Side-chain changes in a minibinder against ribosomal protein bS20

The target was small ribosomal subunit protein bS20 from an Acidobacteriota bacterium.

Target sequence: MANIRSAEKQRRQAAKAQVRNRTGKSRLKSALKKARTAIAGGDTDINILRSGYSEIDKAARRGLIKNNTADRYKSRLAAAAKRVAK

Starting minibinder sequence: GEVDFNEVGDDIADFFSNEFGDELPKKFQKKFDALLNKLEDEGLAMMRRAVEEKGEEKSYDEWFDIEYKFFFDRIDKFLQAVEAAEAAEAAHN

All structures described here were computed, and every statement about binding rests on those predictions rather than on measurement.

In the N6→D mutant, the predicted interaction with the target was preserved. N6, in the binder's first helix, had packed against target R36, and the similarly sized aspartate did the same. The added negative charge formed no salt bridge with the arginine, which may be why it brought no benefit. The starting design remained the template.

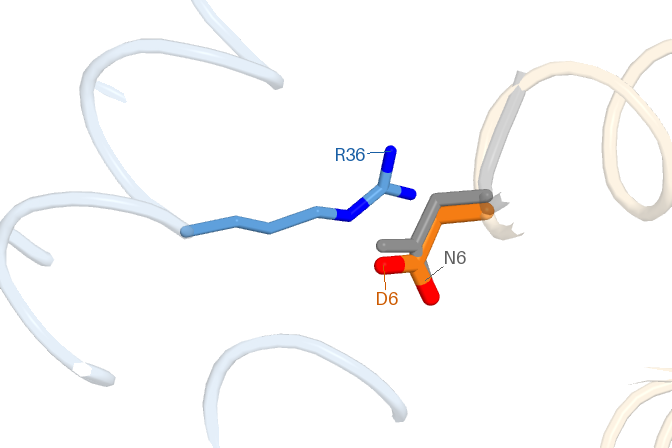
Binder N6→D beside target R36, with the old side chain in gray, the new one in orange and target residues in blue. These views use one predicted model apiece and draw its polar contacts as dashes; a bond that most other predictions lack is treated as absent in the text.

The L36→D change was flagged for a large loss of predicted affinity. L36, in the binder's second helix, had only grazed target R72, yet with aspartate there the complex could not be modelled with confidence. So light a contact hardly explained the result. The leucine may have supported the binder's own helical packing, a role that a short, charged side chain fills poorly. The change was discarded.

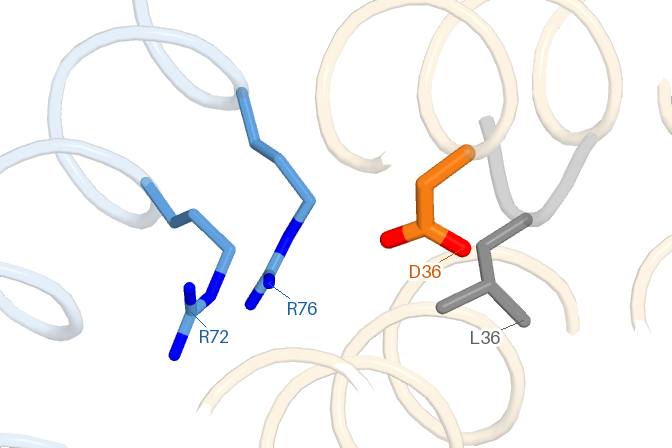
Binder L36→D with target R72 and R76.

Against the target, the F72→V form was predicted to perform on a par with the template. F72, in the binder's third helix, had rested on target I4, R5 and E8, which the smaller valine scarcely reached. Binder F16 and I75 now packed against target I4, and binder L36 against target R72, perhaps compensating for the missing ring. The template kept its phenylalanine.

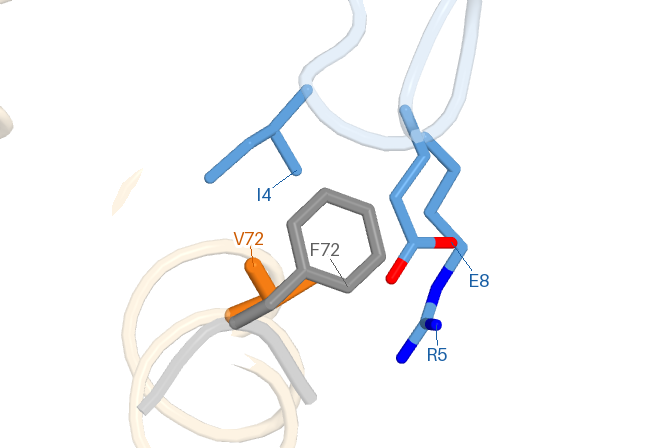
Binder F72→V with target I4, R5 and E8.

With E83→D, the modelled interaction was likewise maintained. Farther along the third helix, the glutamate had brushed target A2, and the shorter aspartate brushed target M1 instead. Exchanging one acid for another at the fringe of the interface apparently mattered little, and the change was not retained.

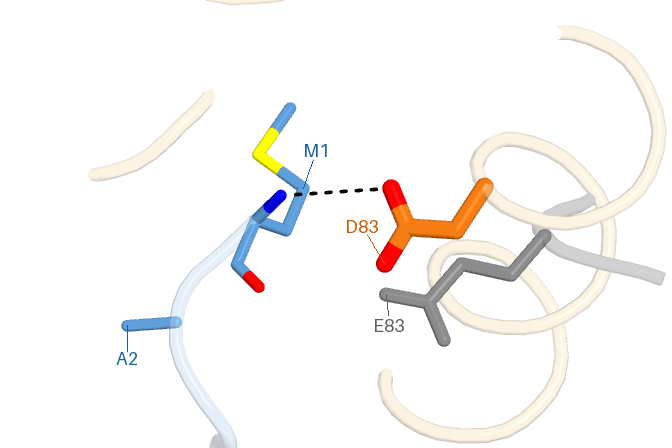
Binder E83→D with target M1 and A2.

For D14→S, the prediction signalled a severe loss of affinity. D14, in the first helix, had formed a salt bridge with target K25, and the serine mutant yielded no reliable binding arrangement. Serine can form hydrogen bonds but is shorter and uncharged, so the result suggested that this basic part of the target needed a carboxylate opposite it. The template kept D14.

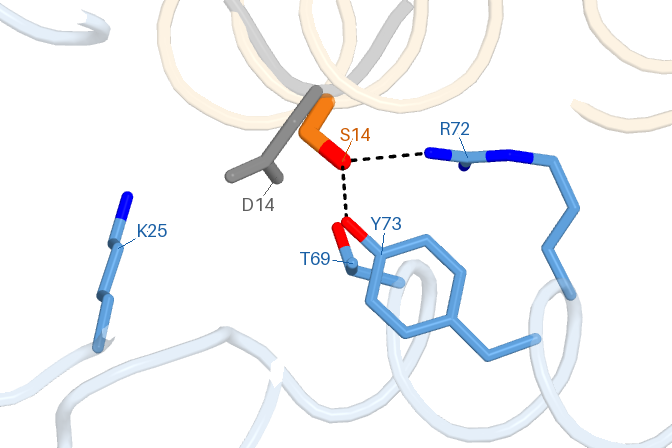
Binder D14→S with target K25, T69, R72 and Y73.

The double mutant carrying A13→K and E40→I was predicted to perform far worse than the template. A13, in the first helix, had lain just within reach of target R72, while E40, in the second, had packed against target R76 and formed a salt bridge with it. The mutant could not be placed confidently on the target. Lysine may have been repelled by the nearby arginine, and isoleucine offered no polar group to R76, but the two effects could not be separated. Neither change was kept.

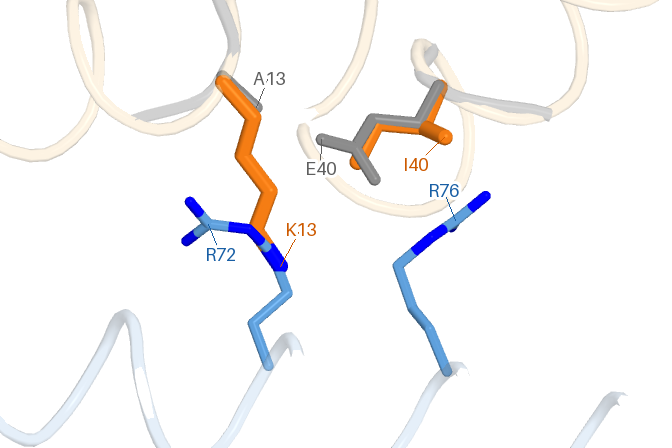
Binder A13→K and E40→I, laid onto the template's pose, with target R72 and R76.

In the D11→Q mutant, the predicted interaction was greatly weakened. D11, in the first helix, had packed on target V19 and paired with the charge of target K29. With glutamine, no dependable model of the complex emerged. A longer, neutral amide evidently made a poor substitute, probably because it could not sustain the salt bridge, and the aspartate stayed.

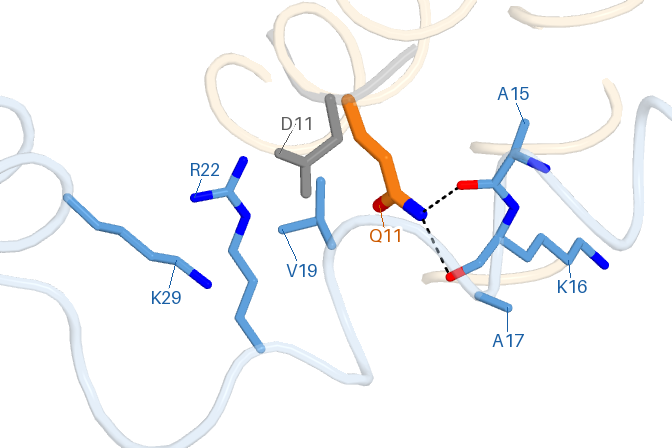
Binder D11→Q with target A15, K16, A17, V19, R22 and K29.

The D65→Y change registered as probably neutral for predicted affinity. D65, in the third helix, had formed salt bridges with target R12 and K16, whereas tyrosine made no consistent contact with the target. These bridges thus appeared dispensable, unlike those at binder positions 11 and 14, although the contacts alone did not show why. The template was left unchanged.

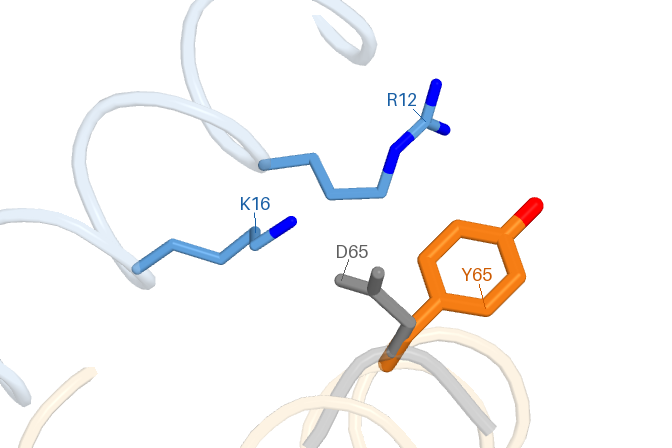
Binder D65→Y with target R12 and K16.

Against the target, the G21→Y form was predicted to outperform the template. The glycine, near the end of the first helix, had made no lasting contact, but the tyrosine packed against target N68. Elsewhere, salt bridges appeared between binder D14 and target R22 and between binder D33 and target R72, and binder F15 gained contact with target A14. The ring plausibly filled unused space at the interface, and replacing a flexible glycine may also have steadied the helix. This mutant became the template.

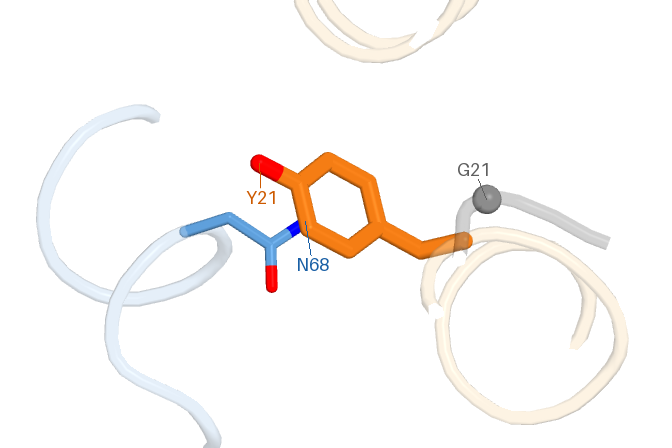
Binder G21→Y with target N68.

In the F20→Y mutant, the computed interaction was preserved. Both aromatic side chains packed on target I4 from the first helix, and the added hydroxyl found no evident partner. Target R22 exchanged its salt bridge with binder D14 for one with binder E7. The ring, common to both residues, seemed to be the useful part, and the template retained F20.

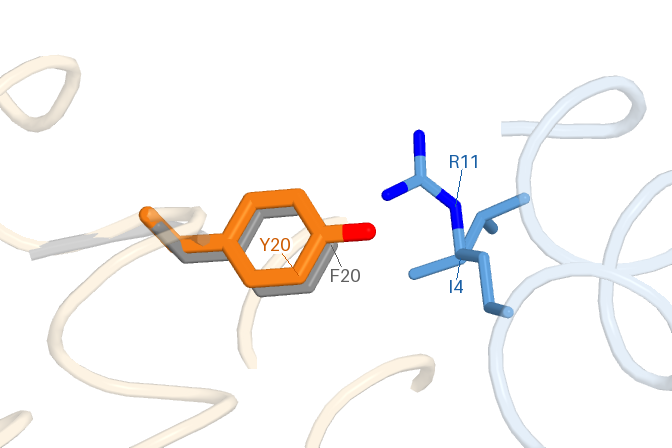
Binder F20→Y with target I4 and R11.

The prediction marked D33→G as having little effect on affinity. D33, in the second helix, had made a hydrogen bond to target N68 and a salt bridge with target R72, both of which glycine gave up. Binder N37 now packed on target R72 and R76, and binder D14 on target Y73, which may have offset the loss. The change was not carried forward.

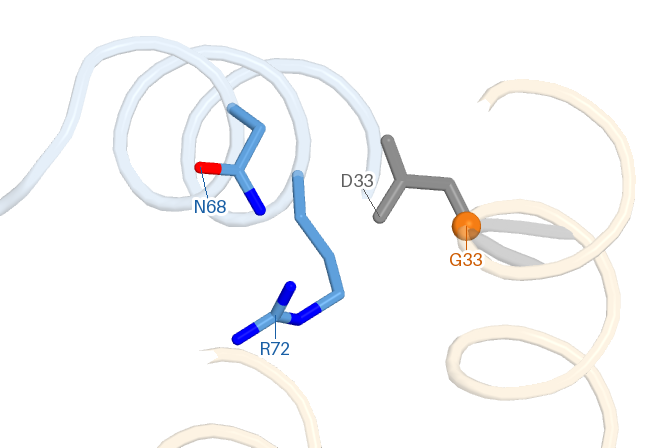
Binder D33→G with target N68 and R72.

The E19→L form was predicted to bind less well than the template. E19, in the first helix, had formed a salt bridge with target R11, and leucine kept no steady contact in its place. The hydrogen bond from binder N37 to target R76 also disappeared, as did the pairing of binder D33 with target R72 and the packing of binder Y68 on target A15. A nonpolar side chain seemed ill suited to facing R11, and its effect may have spread across the interface. The glutamate was kept.

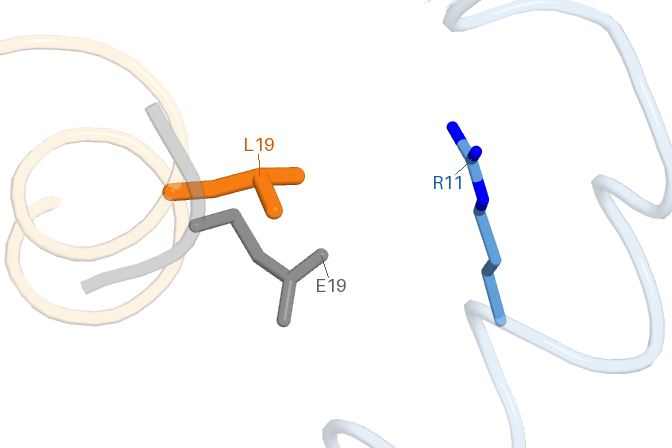
Binder E19→L with target R11.

In the E40→Q mutant, the predicted interaction was strengthened. In the template, E40 had formed salt bridges with target R72 and R76. Glutamine, of nearly the same shape, still packed on R76 and made a hydrogen bond to R72. Meanwhile, target R22 paired with binder E7 in place of binder D11 and D14. The contacts did not make clear why the neutral amide did better, but they showed that position 40 could engage these arginines without a charge. Loss of that charge alone was therefore unlikely to explain the earlier double mutant. Q40 joined Y21 in the template.

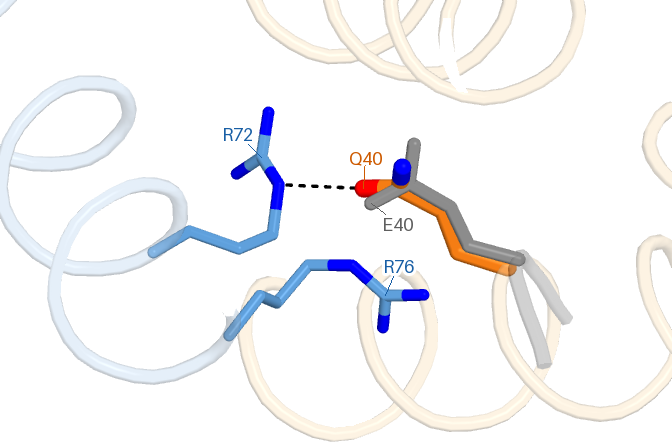
Binder E40→Q with target R72 and R76.

Together, F15→T and D76→E were flagged for a gain in predicted affinity. In the first helix, F15 had packed on target R11, A14, A15 and Q18, whereas threonine touched only A15. In the third, glutamate preserved the aspartate's packing on target I4 and R5 and its salt bridge with R5. Binder D14 regained its bridge to target K25 and binder N18 made a backbone hydrogen bond with target K66, although binder D33 lost its bridge to target R72. A smaller residue at 15 may have let the helix settle differently, or a longer acid at 76 may have reached R5 more comfortably. Neither change was tested alone, and both entered the template.

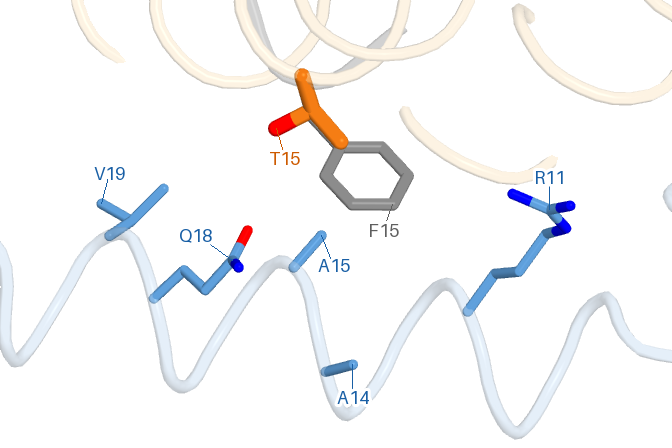
Binder F15→T with target R11, A14, A15, Q18 and V19.

Against the target, the L44→V form was predicted to match the template. L44, in the second helix, had made only glancing contact with target R76, and the shorter valine lost it. Binder K69 also came up against target R12, an unpromising meeting of like charges, with no evident net cost. Position 44 appeared peripheral, and the leucine was retained.

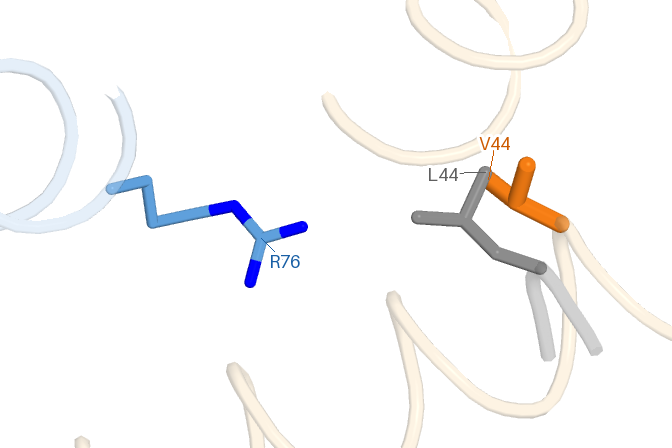
Binder L44→V with target R76.

In the D11→G mutant, the predicted interaction was sharply weakened. Glycine lost the salt bridge to target K29 and hardly touched target V19, and the bridge from binder D14 to target K25 vanished as well. New packing of binder T15 and E19 on target R11 did not make up for this. Glycine may have loosened the helix, but since the much larger glutamine had also fared badly, the missing carboxylate was the simplest shared explanation. The change was rejected.

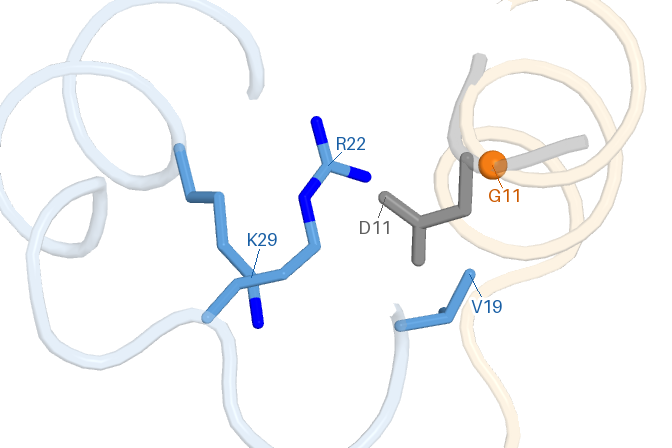
Binder D11→G with target V19, R22 and K29.

The best design thus carried F15→T, G21→Y, E40→Q and D76→E. Its interface was modelled with confidence, and it was predicted to bind far better than the starting design.

Final minibinder sequence: GEVDFNEVGDDIADTFSNEFYDELPKKFQKKFDALLNKLQDEGLAMMRRAVEEKGEEKSYDEWFDIEYKFFFDRIEKFLQAVEAAEAAEAAHN

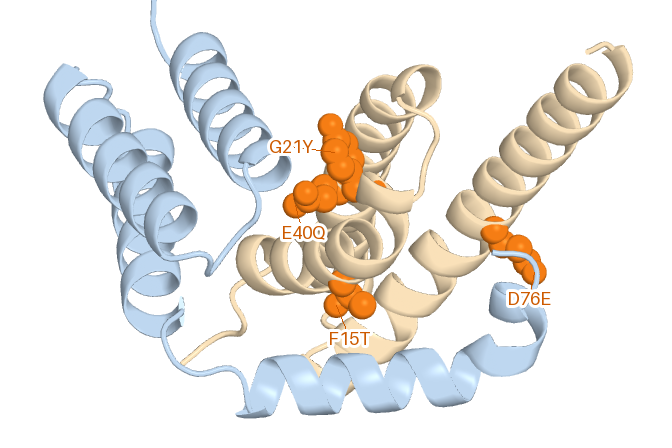
The final complex, with the target in pale blue, the binder in pale orange and the side chains that differ from the start as orange spheres.

Overall, the predictions favored a binder that met this basic target with well-placed acids on its first helix: D11 against target K29 and V19, D14 against target K25 and R72, and E19 against target R11. They also favored tyrosine at binder position 21 against target N68, a neutral amide at 40 against target R72 and R76, and leucine at 36. Threonine at 15, facing target A15, and glutamate at 76, facing target R5, were supported only as a pair. Either phenylalanine or tyrosine served at 20 against target I4, while binder positions 6, 33, 44, 65, 72 and 83 tolerated the substitutions tried, even where salt bridges were lost. The changes to avoid, according to these models, were removing the acids at 11, 14 or 19, placing aspartate at 36, and combining lysine at 13 with isoleucine at 40.